A phenylalanine on one strand of the target, a Rieske (2Fe-2S) protein from Halobacteriales, offers an aromatic surface for a binder to lean on. With nearby alanine, proline and methionine side chains, it forms a nonpolar patch among charged and polar residues. The binder is a nanobody (VHH) of 124 residues.

Target sequence: MRRRDYAKALATVDGLTAVASLAAPLAGLQRVFEREYTGPVFGDGVPLVDAEGERIREDRLKNGEQITVFPELRPGIERAPTLLVRFPESDYGGDTEMAFTAGGYAAYSKICTHAGCMVANRKGDTWECPCHYGKFDPKSGASVVGGPAPRSLPQLPITVSSDGYLVATGDFEAPVGAGGG

Starting nanobody: EVQLVESGGGVVQPGRSLRLSCAASGFYIRLSIMHWVRQAPGKGLEWIGNIDFFGKTNYNPSLKSLVTISRDDSTNTLYLQMNSLRAEDTAIYYCAREDPNGLSSDILEELDSWGKGTLVTVSS

Predicted structure:
């Protein structure tokens, strides 16, 4: 059995179990942090950063590549994880808001709209949430192309700053994560 | 530079508990998915578990009742608590960071930074 098969099964089962067994003190603490911060994830001029805290240069990714990024201002908040992907601009279509893209970069929330799991898998150019197999197409506004998710992953408006780094020009276009539906 | 340094290994008697530490530098463990992996002498790598951005843990089912993963964001340190140690728990224990660019379907291939490991020997 492959290690991924263990990790997928564990993440799915442990995700549901851990959510259910965020029992007693730890579950309460985690929910308090979620409730305590309900403000914007990004804002105009907020740099995107990686896990090392480094800002993302405009030449960071080749076409087809992706990374997880965070708002420099509040990188540790629950709604922060963001998928940044790069494709040739001509590859984008459908529901992608091209005014929110820059130099082939598009950014979407990493938090699945079905149950709030992280969208962790990629098959070809399609993203898949491991919890309930929601599928999203980043070339078409991260629209749902399979599975139970009720709506697209919210897109983040981005641009390249005068210093050559990716920055947000506002917050996500829609609420992050599960909820409403 | 990304670095991971495990510590806390050594010789312990069966039935005892041990806590391993993994000091991280060059990145924020709060912004990462962190893993513990072990390798018994002459055997392959065995995944122990991980901890995600939210502090949610996932465990290898065969080890779930024996281990607890935690972290301290203020000291950028990952922990592995092991209880009721047995001779078969003798291994080199590694902490590792999941590749933030996560394109592989194999969990061990997704680990882009590893520590050098700490040896735990469980013997009477």

Residues are numbered sequentially along each chain, not by an antibody scheme, which makes that target phenylalanine Phe70. All structures and binding effects here are computed predictions, and none is an experimental result. Each variant is made from and compared with the current lead, initially the starting nanobody.

Problem: What does Gly26→Ala do in the binder's CDR1?

Solution: The predicted effect is neutral, and the current lead stays. Glycine only grazes target Glu52, and alanine does the same, although the pose shifts. The added methyl group appears to find nothing useful to rest against.

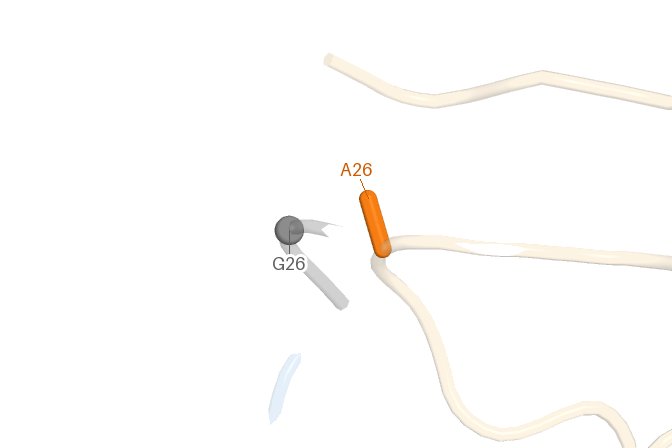
Gly26→Ala has no target residue near enough to draw; close-ups show the old side chain in gray, the new one in orange and target residues in blue. Each close-up shows one of several predicted models, with close polar atoms joined by dashes; some don't hold up in repeat predictions, and the text doesn't count them.

Problem: How does Leu31→His, also in CDR1, fare?

Solution: The variant scores below the current lead. Leucine nestles against target Ala51, Phe70 and Pro75, whereas the histidine variant cannot be placed reliably. A polar ring is probably a poor match for those nonpolar side chains.

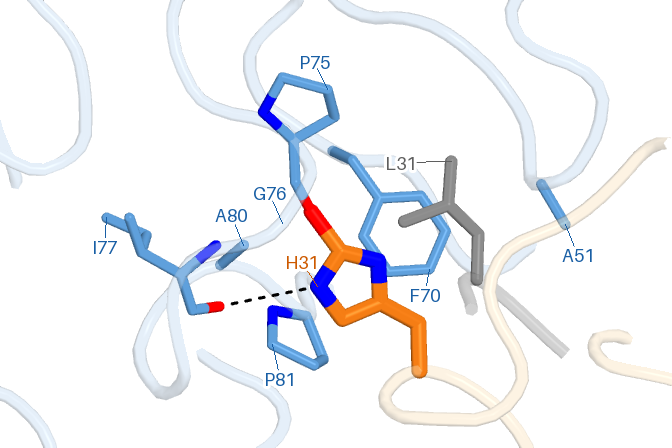
Leu31→His is shown with target residues including Ala51, Phe70, Pro75 and Pro81.

Problem: What follows from Phe54→Lys in CDR2?

Solution: The modelled interface deteriorates. Phenylalanine lies against target Glu78, Ile111 and Met118. Lysine could in principle pair with the glutamate, but no dependable pose emerges to support that. The likely cost is putting a charge beside isoleucine and methionine.

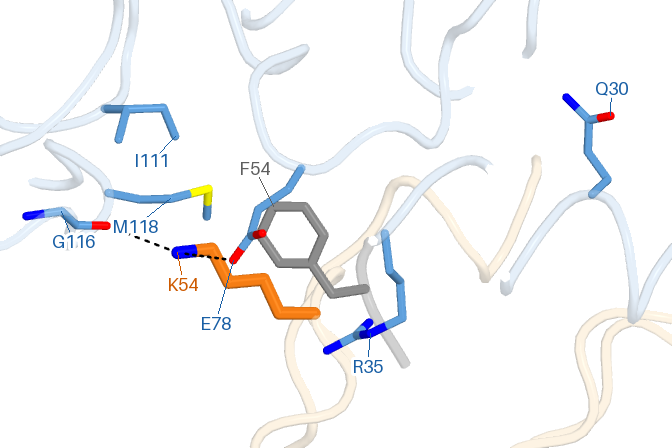
Phe54→Lys appears with target residues including Arg35, Glu78, Ile111 and Met118.

Problem: What is the effect of Leu31→Asn in CDR1?

Solution: The predicted effect is negative. Leucine's fit against target Ala51, Phe70 and Pro75 gives way to an uncertain pose. Asparagine is close to leucine in size, which suggests that its polar amide is what this patch disfavors.

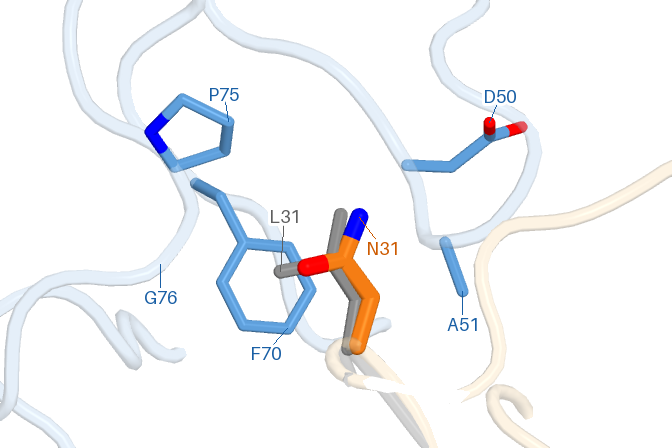
Leu31→Asn is laid onto the earlier design's pose, near target Ala51, Phe70 and Pro75.

Problem: How does the design respond to Asp106→Tyr in CDR3?

Solution: It scores about level with the current lead, and the mutation is not kept. Aspartate has no consistent contact with the target, so there may be little to lose. The variant's pose is unresolved, leaving any role for tyrosine unknown.

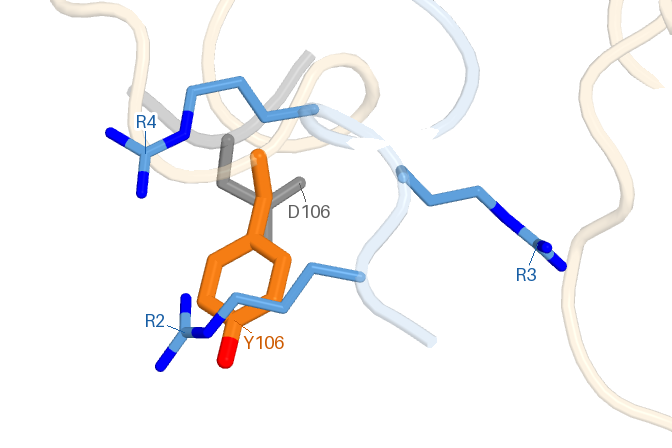
Asp106→Tyr is overlaid on the earlier design's pose, with target Arg2, Arg3 and Arg4.

Problem: What happens with Asn101→Phe, elsewhere in CDR3?

Solution: The modelled interface deteriorates. Asparagine rests on target Ile67, while the phenylalanine variant has no trustworthy placement. A nonpolar group ought to suit isoleucine, so the difficulty may lie in the ring's bulk and rigidity.

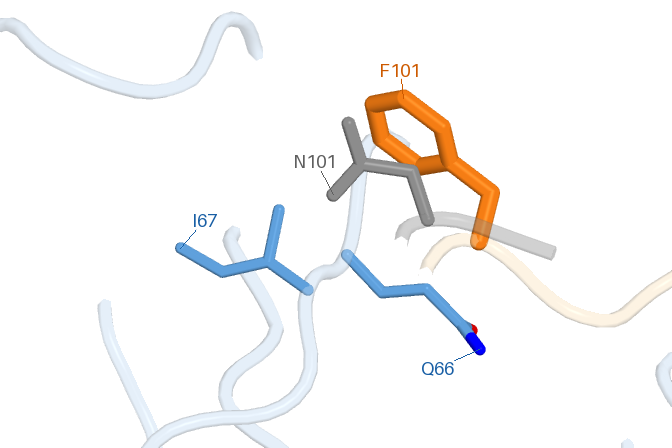
Asn101→Phe is laid onto the earlier design's pose, beside target Gln66 and Ile67.

Problem: Where does Phe27→Arg in CDR1 leave the design?

Solution: It scores below the current lead. Phenylalanine leans on target Glu52, and although arginine offers the opposite charge to that glutamate, the variant finds no convincing pose. The ring may supply a shape, or support for its own loop, that charge cannot replace.

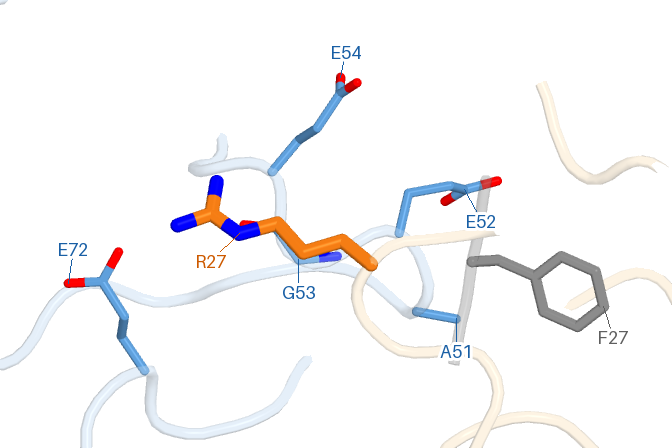
Phe27→Arg is overlaid on the earlier design's pose, with target residues including Glu52, Glu54 and Glu72.

Problem: What comes of Phe53→Tyr in CDR2?

Solution: The predicted effect is positive, and this variant becomes the current lead. The ring keeps its contacts with target Phe70, Pro81 and Met118, and tyrosine adds a hydrogen bond to target Lys110. The pose shifts, and binder Gly102 gains a backbone hydrogen bond to target Gln66. The benefit plausibly comes from a hydroxyl that reaches a polar partner without sacrificing the ring's packing.

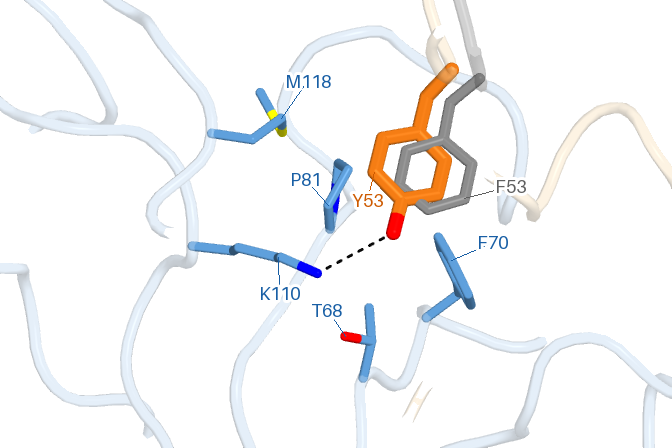
Phe53→Tyr is shown among target Thr68, Phe70, Pro81, Lys110 and Met118.

Problem: With Tyr53 in the binder, what does the neighboring mutation Phe54→Leu do?

Solution: The modelled interface improves, so Leu54 joins Tyr53 in the current lead. Phenylalanine now touches target Glu78 and Met118, and leucine touches the same residues, so the contacts alone do not explain the gain. A smaller side chain that remains nonpolar, unlike lysine, may settle more comfortably here.

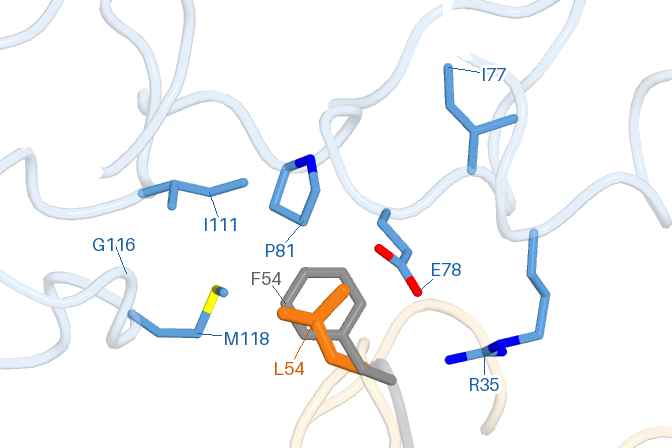
Phe54→Leu appears with target residues including Glu78, Pro81, Ile111 and Met118.

Problem: How does Leu31→Phe in CDR1 compare?

Solution: This variant scores far below the current lead. Leucine still sits against target Ala51, Phe70 and Pro75, but with phenylalanine no reliable arrangement is found. Being nonpolar is apparently not enough, and the larger, flat ring may crowd the patch.

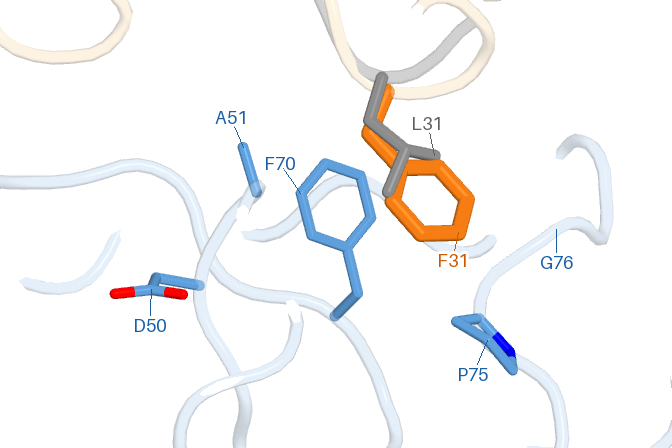
Leu31→Phe is shown with target Asp50, Ala51, Phe70, Pro75 and Gly76.

Problem: What results from Tyr53→Trp in CDR2?

Solution: The predicted effect is strongly negative. Tyrosine fits among target Thr68, Phe70, Pro81, Lys110 and Met118 and hydrogen bonds to the lysine, whereas the tryptophan variant's placement is uncertain. Tryptophan lacks the hydroxyl, and its fused rings are probably too large for a space that accepts phenylalanine or tyrosine.

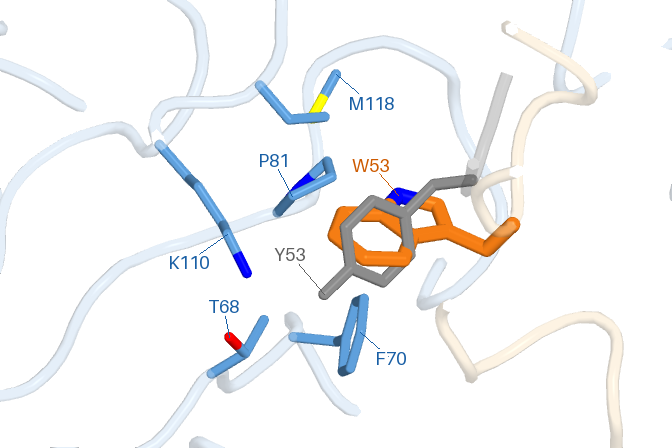
Tyr53→Trp is drawn with target Thr68, Phe70, Pro81, Lys110 and Met118.

Problem: What does Arg97→Glu do in CDR3?

Solution: The modelled interface deteriorates sharply. Arginine forms a salt bridge with target Glu52, and the glutamate variant yields no credible pose. Reversing the charge removes that pairing and probably sets up repulsion between the acidic side chains.

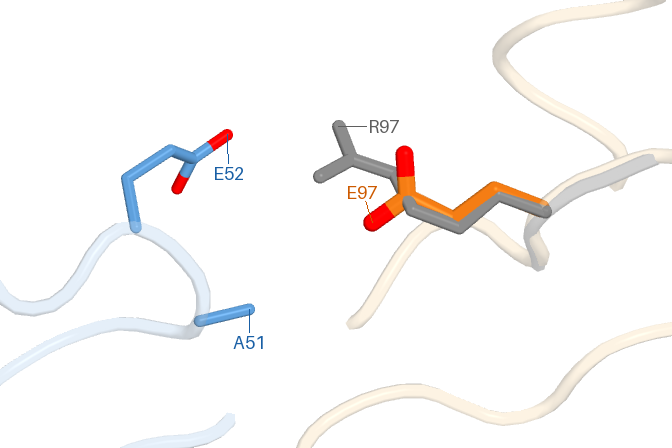
Arg97→Glu is laid onto the earlier design's pose, near target Ala51 and Glu52.

Problem: How does Phe27→Met in CDR1 turn out?

Solution: The predicted effect is negative. The pose shifts, and where phenylalanine presses against target Glu52, methionine only brushes that residue and target Ala51. Together with the arginine result, this suggests that a flexible chain is a poor substitute for the ring.

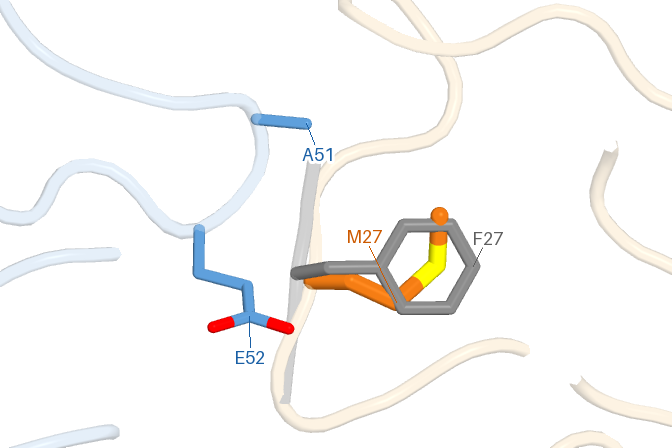
Phe27→Met is shown with the old binder laid onto the new pose, beside target Ala51 and Glu52.

Problem: What is the outcome of Asn101→Met in CDR3?

Solution: The variant scores above the current lead and takes its place. Asparagine at this stage contacts target Gln66 and Ile67, while methionine lies against target Glu65 and Ile67. Its flexible, nonpolar chain may follow the surface of this strand in a way that neither short, polar asparagine nor rigid phenylalanine can.

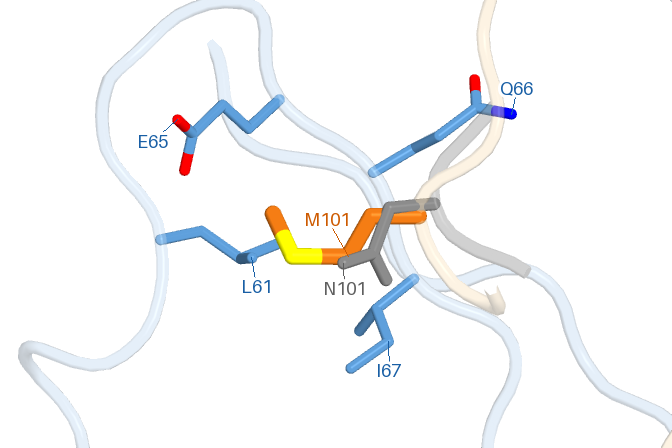
Asn101→Met appears with target Leu61, Glu65, Gln66 and Ile67.

Problem: What happens with Leu31→Trp in CDR1?

Solution: The predicted effect is strongly negative, and leucine stays. Its packing against target Ala51, Phe70 and Pro75 gives way to a pose too uncertain to interpret. As with phenylalanine at this position, excess bulk is the likely cause.

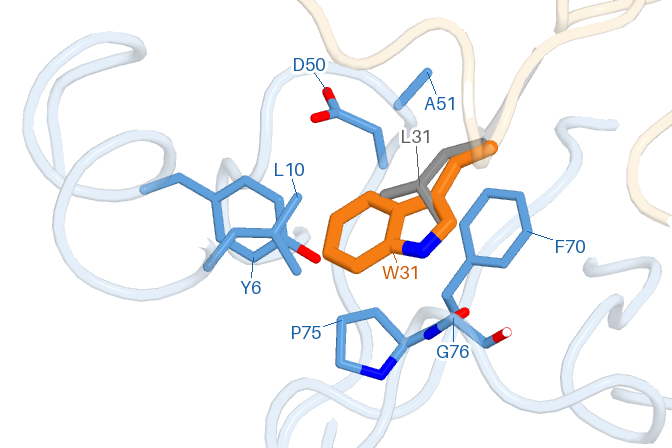
Leu31→Trp is overlaid on the earlier design's pose, with target residues including Ala51, Phe70 and Pro75.

The best design overall carries Phe53→Tyr, Phe54→Leu and Asn101→Met. It scores far above the starting nanobody, and its interface is predicted with moderate confidence.

Final nanobody: EVQLVESGGGVVQPGRSLRLSCAASGFYIRLSIMHWVRQAPGKGLEWIGNIDYLGKTNYNPSLKSLVTISRDDSTNTLYLQMNSLRAEDTAIYYCAREDPMGLSSDILEELDSWGKGTLVTVSS

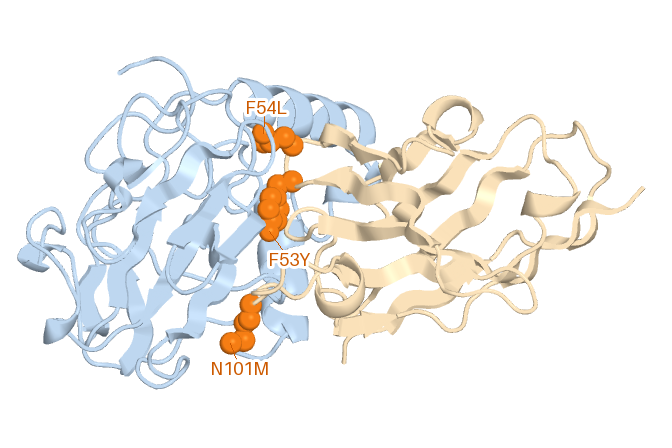
The whole final complex is shown with the target in pale blue, the binder in pale orange and the side chains that differ from the start as orange spheres.

The predictions favor a binder that covers the nonpolar patch around target Phe70 with carefully sized side chains. That means leucine at binder position 31, tyrosine at 53 to combine ring packing with a hydrogen bond to target Lys110, and leucine at 54 against target Glu78 and Met118. Beside target Glu52, they favor the ring of binder Phe27 and the positive charge of binder Arg97. Against target Glu65 and Ile67, they prefer flexible, nonpolar methionine at binder position 101.

Other binder residues support the final model, though no variant tests them. Tyr28, Pro100 and Gly102 make backbone hydrogen bonds to target Ala51, Thr68 and Gln66, respectively. Binder Arg30 forms a salt bridge with target Glu34, as does the binder's framework Asp73 with target Arg31, and binder Leu103 rests on target Gln66 and Arg122.

The mutations tried at binder positions 26 and 106 make little predicted difference. What the predictions advise against in the binder is a polar or aromatic residue at 31, tryptophan at 53, lysine at 54, a flexible chain in place of the ring at 27, phenylalanine at 101 and a negative charge at 97.